Student: The target is the energy transducer TonB from Bacteroidota: MKVYYLILAVMISPLVGMSQVVEATESKEEVYTIVERMPEFPGGNKAMFEFLGNNIEYPPKAKAKNIQGKVYVNFTISKDGTIRDVKVLRKAHKLLDAEAVRVIKIMPDWIPGMQRGEMVSVSYNLPINFSLTGRKKKNKK

The starting nanobody, numbered sequentially along its chain, is: QVQLVESGGGLVQAGGSLRLSCAASGFTISNAIVYWYRQAPGKEREWVAAIIVSVGMTEYADSVKGRFTISRDNAKNTVYLQMNSLKPEDTAVYYCYVRGRDEYWGQGTQVTVSA

Modelled complex:
Amino acid sequence: MKVYYLILAVMISPLVGMSQVVEATESKEEVYTIVERMPEFPGGNKAMFEFLGNNIEYPPKAKAKNIQGKVYVNFTISKDGTIRDVKVLRKAHKLLDAEAVRVIKIMPDWIPGMQRGEMVSVSYNLPINFSLTGRKKKNKK
Amino acid sequence: QVQLVESGGGLVQAGGSLRLSCAASGFTISNAIVYWYRQAPGKEREWVAAIIVSVGMTEYADSVKGRFTISRDNAKNTVYLQMNSLKPEDTAVYYCYVRGRDEYWGQGTQVTVSA
């Protein structure tokens, strides 16, 4: 979790020679998990599916060893739509995990979530499935 | 020449099942995203299901979730749509669609579900 700080220093020079008061203001970004309007990939779920299809690759070593699984990737969509803090919540295999993280990191900016009329940062979970089921390998000759 | 050919449509009673096939020729389906769409009489064409063939990731329209299953057989260069628990509102012409370098539509296969 990254905490963003905005420091606002207030310099007061009192007429009677009192010492300067410096006040630091921390800006702490609250990250939501459930909001009234969830963040959305630009163009919606259809566009996200197309993005994944155009960019995701079955890692060759994982395919050769019949390694399959679902990777759950968590990331934060900031209130400006940028993606940060990409991590794997539920691992499948290191090769699949790495590919899932790579594809998330190259996504475009999202439409941010909204709570009480304000854009907010939202923690988002996305399952990435790697399956060889439904593919027939011909073992003939 | 790129071609998509749907098959497996027909007449079935409500509650029944059909399996549609989308056979591709002129390109290898293994790196494609394959979509199923349908168009009922007097309605606009609507998306039904999709598969990212390379990784087997699937997505479904809410109206068919839990009833329809999309799958592939790369050796046959074919994608399937298994349709279970069919309802009269599933009656439509079903099309497969591929977006690659160009957009390709099949000719469609009729599915009719009687009450």

Tutor: Every structure and binding effect we discuss is computed, not measured.

Student: Round one is I52M/M57S in the binder's CDR2, where neither original residue has reliable contacts because the starting pose is uncertain. What happens to predicted affinity?

Tutor: It falls, so we keep the start as the working design. The variant's pose is also uncertain, leaving no contacts to explain why.

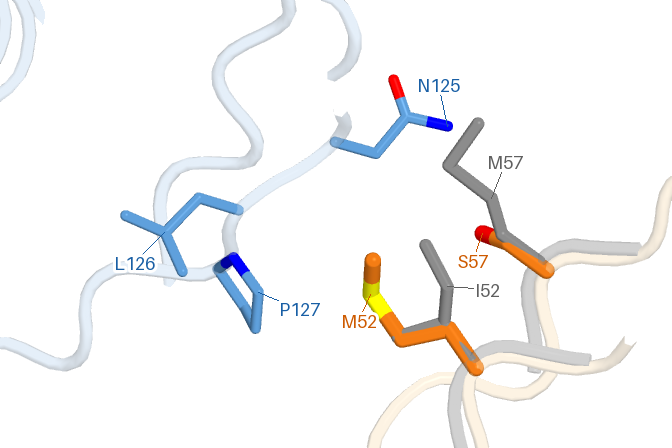
I52M/M57S overlaid near target Asn125, Leu126 and Pro127, with old side chains gray, new ones orange and target residues blue. These views use one predicted model apiece and draw its polar contacts as dashes; the text goes by what most predictions agree on, which may be fewer bonds.

Student: Next is E59I, also in CDR2, where Glu59 has no dependable contacts. How does it stack up against the working design?

Tutor: Ahead in predicted binding, so we carry it forward. A credible pose emerges, with Ile59 against target Phe49. That aromatic ring probably prefers a hydrocarbon neighbor to a charged one.

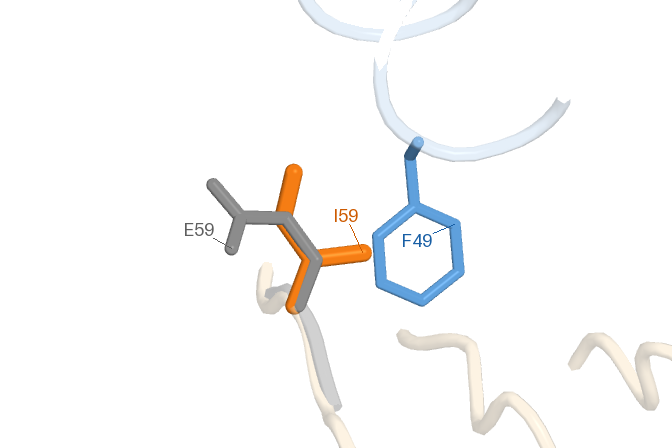
E59I beside target Phe49.

Student: Binder Val55 rests against target Ile56, Tyr58 and Phe130, and its backbone hydrogen-bonds to that of Ser131. Is V55E worse at binding?

Tutor: Yes, far worse in the prediction, and the pose becomes unreliable. Burying a charge among those hydrophobic side chains is probably costly.

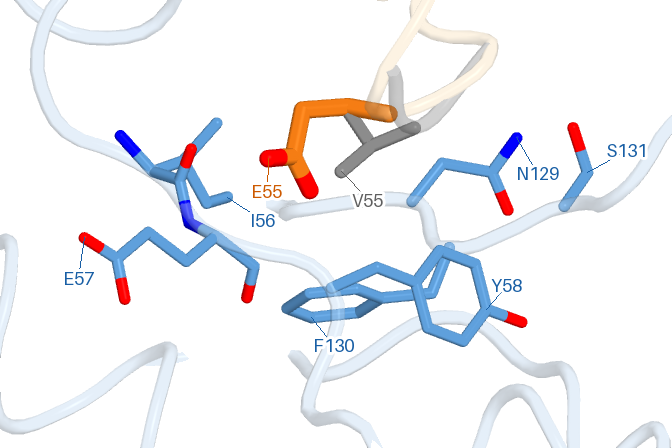
V55E overlaid near target Ile56, Tyr58, Phe130 and Ser131.

Student: Binder Ile52 touches target Phe49, Leu52 and Gly53, Met57 touches Ile128 and Asn129, and Arg99 in CDR3 has no consistent partner. Would I52M/M57L/R99E lose grip?

Tutor: Yes, its predicted grip loosens greatly, with no clear pose. Both unsuccessful variants at this position contain I52M, which makes it suspect, but neither isolates it.

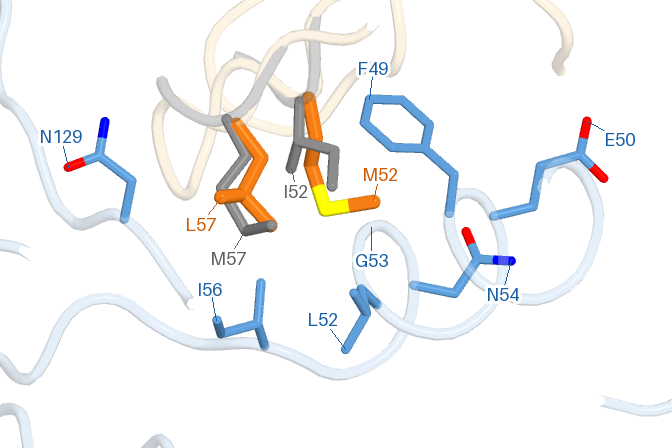
I52M/M57L overlaid near target Phe49, Leu52, Gly53 and Asn129.

Student: Binder Ser54 only grazes target Ile56, Tyr58 and Ser131. Is binding lost with S54E?

Tutor: Yes, predicted binding declines sharply, and no pose is trustworthy. A negative charge may sit poorly near the target's backbone carbonyls and Glu57.

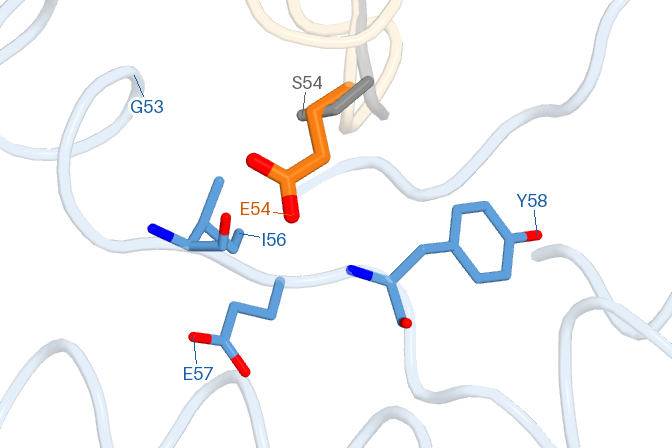
S54E overlaid near target Gly53, Ile56, Glu57 and Tyr58.

Student: Tyr35 in the binder's CDR1 hydrogen-bonds to target Glu50, while Ser54 makes its light contacts and Ile59 meets Phe49. Does Y35K/S54L/I59L reduce affinity?

Tutor: Yes, predicted affinity drops steeply and the pose is unresolved. Losing an aromatic ring or reshaping the Phe49 contact could hurt, but we cannot separate the three mutations.

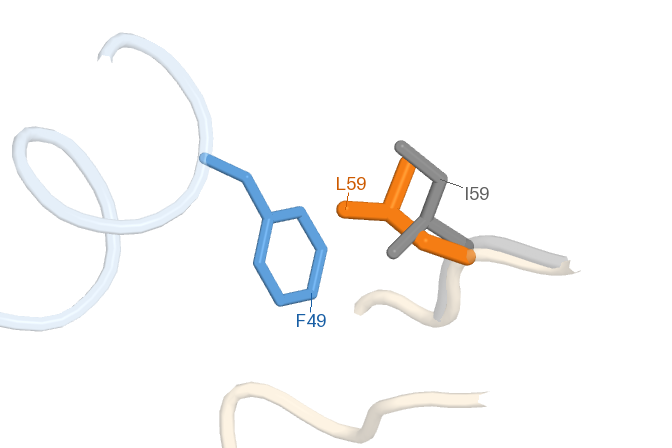
I59L overlaid beside target Phe49.

Student: Binder Val55 sits in its hydrophobic patch, and Thr58 just brushes target Phe49. How does V55I/T58E change predicted affinity?

Tutor: It rises, making this the working design. Ile55 keeps valine's partners and backbone bond, while Glu58 stays peripheral. Binder Met57 trades target Asn129 for Leu52. An extra carbon may fill the patch better, though neither mutation is tested alone.

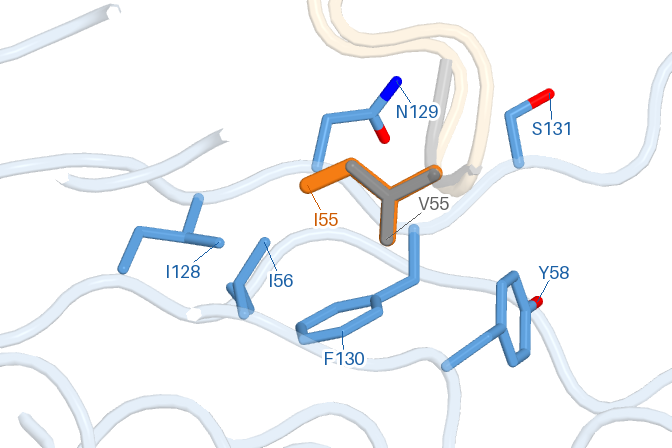
V55I among target Ile56, Tyr58, Phe130 and Ser131.

Student: Binder Ser54 still skims the target, and Ile59 leans on target Phe49. How does S54D/I59Y compare with the working design?

Tutor: Far behind in predicted binding, with no settled pose. Aspartate repeats the negative charge tried at 54, and tyrosine may crowd Phe49. Either could be responsible.

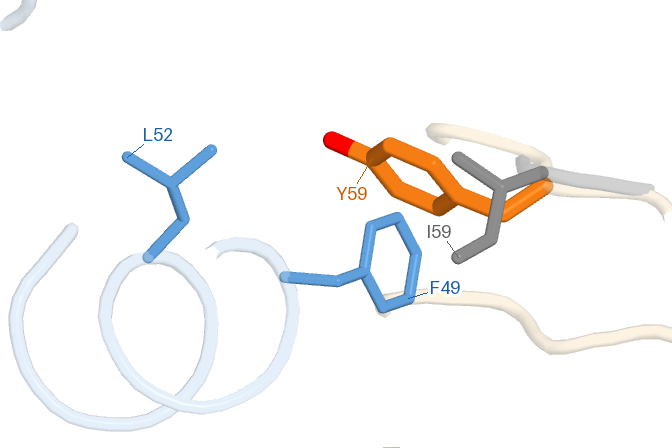
I59Y overlaid near target Phe49 and Leu52.

Student: Ile33 in CDR1 lies against target Phe49, Glu50 and Gly53, while binder Ile55 contacts Ile56, Tyr58 and Phe130. Is I33D/I55L a worse binder?

Tutor: Yes, it is predicted to be much worse, and its placement is uncertain. Aspartate would replace hydrophobic packing with a negative charge beside Glu50, but this pair alone cannot assign blame.

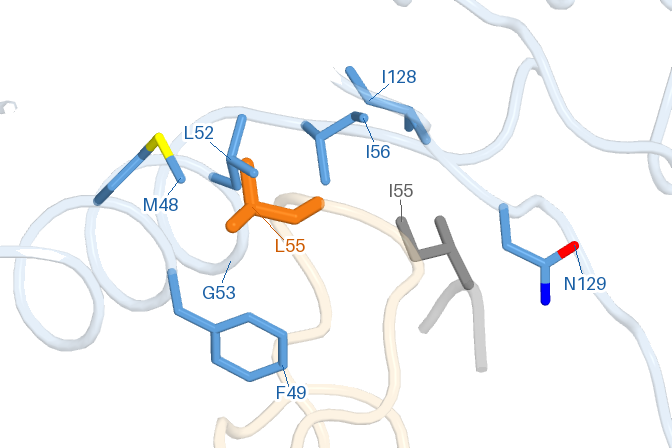
I55L overlaid near target Leu52, Ile56, Ile128 and Asn129.

Student: Would I55L by itself, replacing that same isoleucine in the hydrophobic patch, lose grip?

Tutor: No, its predicted grip tightens, and we keep it. That points to I33D as the previous round's problem. Leu55 retains target Ile56, Phe130 and the Ser131 backbone bond, but leaves Tyr58. Binder Met57 swaps Leu52 for Asn129, Ile59 gains Asn45, and Ile33 loses Phe49. Leucine's shape may seat the loop better, though these mixed changes don't clearly explain the gain.

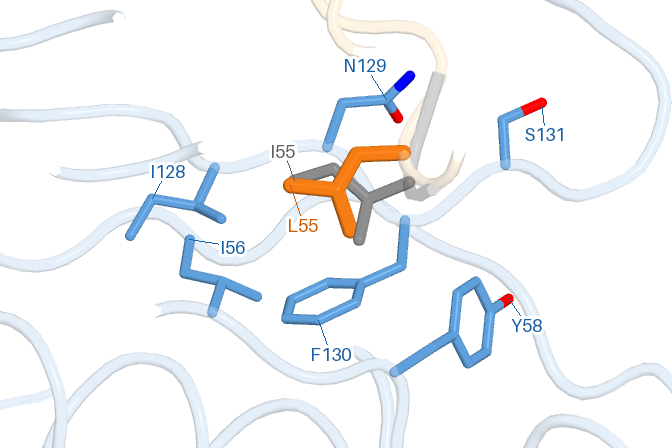
I55L among target Ile56, Tyr58, Phe130 and Ser131.

Student: Binder Gly56 makes only glancing contact with target Asn129 and Ser131. Is binding lost with G56D?

Tutor: Yes, predicted binding declines greatly, even though Asp56 forms a salt bridge with target Lys137. The backbone bond to Ser131 shifts from binder Leu55 to Ser54, and Leu55 bonds to Asn129 instead. Binder Met57 loses Ile128, and Tyr35 loses Lys46. Glycine probably permits a loop shape worth more than the salt bridge.

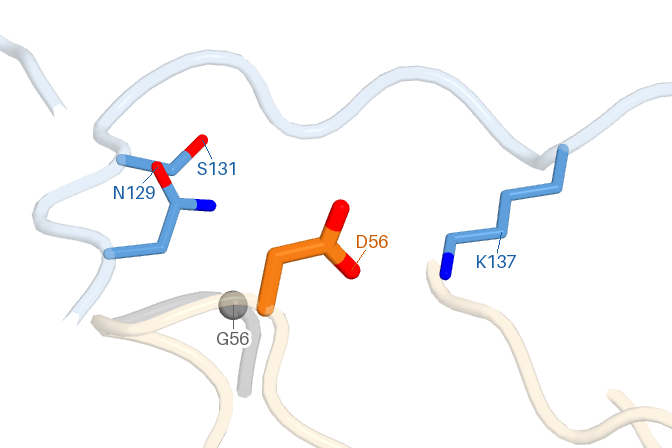
G56D near target Asn129, Ser131 and Lys137.

Student: Binder Ile59 now touches target Asn45 and Phe49. Does I59F reduce affinity?

Tutor: Yes, by a large margin in the prediction, and no convincing pose remains. Being hydrophobic seems insufficient here, since a rigid ring may not fit where isoleucine does.

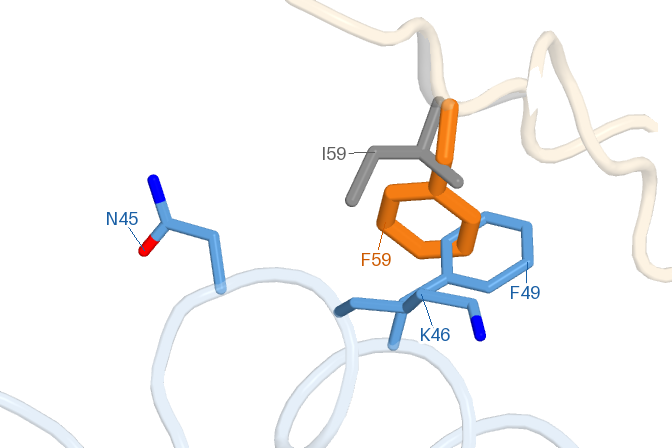
I59F overlaid near target Asn45, Lys46 and Phe49.

Student: Binder Ile33 rests on target Gly53. What does I33F do to predicted affinity?

Tutor: It falls a long way, and the pose becomes doubtful. Glycine lets a neighbor approach the target's helix closely, and phenylalanine may be too bulky for that fit.

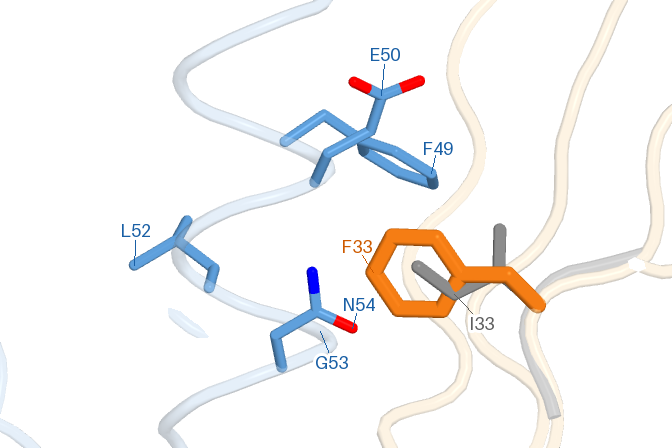
I33F overlaid near target Phe49, Glu50 and Gly53.

Student: Binder Tyr35 lies along target Lys46 and Glu50, hydrogen-bonding to the latter. Where does Y35F stand against the working design?

Tutor: Far behind in predicted binding. Phe35 touches both residues but has no hydroxyl for the hydrogen bond. It probably suffers from giving up that interaction with nothing in return.

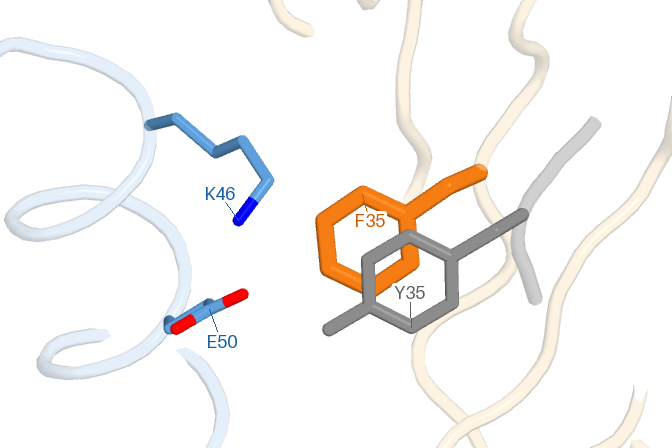
Y35F beside target Lys46 and Glu50.

Student: Binder Tyr35 has those same contacts, Ser54 grazes target Tyr58 and Ser131, and binder Glu58 now forms a salt bridge with target Arg135. Is Y35W/S54K/E58Y worse at binding?

Tutor: No, it is predicted to be better, and becomes the working design. Trp35 lacks the Glu50 hydrogen bond but packs against Phe49 as well as Lys46 and Glu50, which may compensate. Lys54 hydrogen-bonds to the target backbone at Gly53 and Ile56, where carbonyls should welcome its positive charge. Binder Tyr58 gives up the salt bridge and only brushes Phe49. Binder Ile33 regains Phe49, and the backbones of Leu55 and Gly56 bond to Asn129. No single mutation can claim the credit.

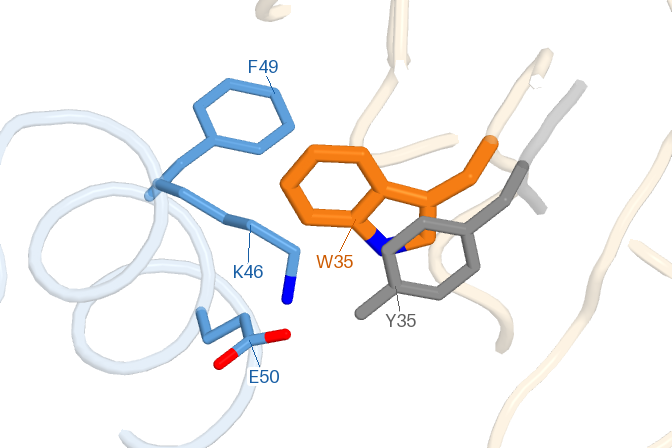
Y35W beside target Lys46, Phe49 and Glu50.

Student: Which design is best overall?

Tutor: That one, which carries Y35W/S54K/V55L/T58Y/E59I relative to the start. It has a confidently modelled interface and far better predicted binding: QVQLVESGGGLVQAGGSLRLSCAASGFTISNAIVWWYRQAPGKEREWVAAIIVKLGMYIYADSVKGRFTISRDNAKNTVYLQMNSLKPEDTAVYYCYVRGRDEYWGQGTQVTVSA

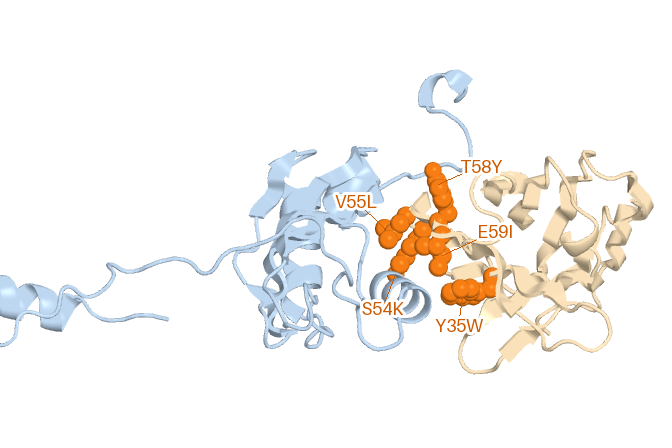
The final complex, with the target pale blue, the binder pale orange and side chains that differ from the start as orange spheres.

Student: So what does this target want from a binder?

Tutor: The predictions favor hydrophobic cover for the target helix around Phe49 and Gly53. The binder supplies Ile33, Trp35, Ala50, Ile52 and Ile59, with framework Trp47 against target Lys46. Isoleucine suits 33 and 59, while 35 seems to need an aromatic ring with either a hydrogen bond or broader packing.

They also favor CDR2 lying along the target's strand and adjoining loop. That means an aliphatic residue at 55, preferably leucine, against Ile56 and Phe130, with its backbone bonded to Ser131. Glycine belongs at 56, and Met57 covers Ile128 and Asn129. Lys54 reaches the target backbone, though its separate benefit is untested, and framework Arg72 hydrogen-bonds to Ser131 and Thr133. Position 58 appears more tolerant.

The predictions argue against acidic residues at binder positions 33, 54, 55 and 56, against phenylalanine at 33, 35 or 59, and against trading the loop's fit for a salt bridge.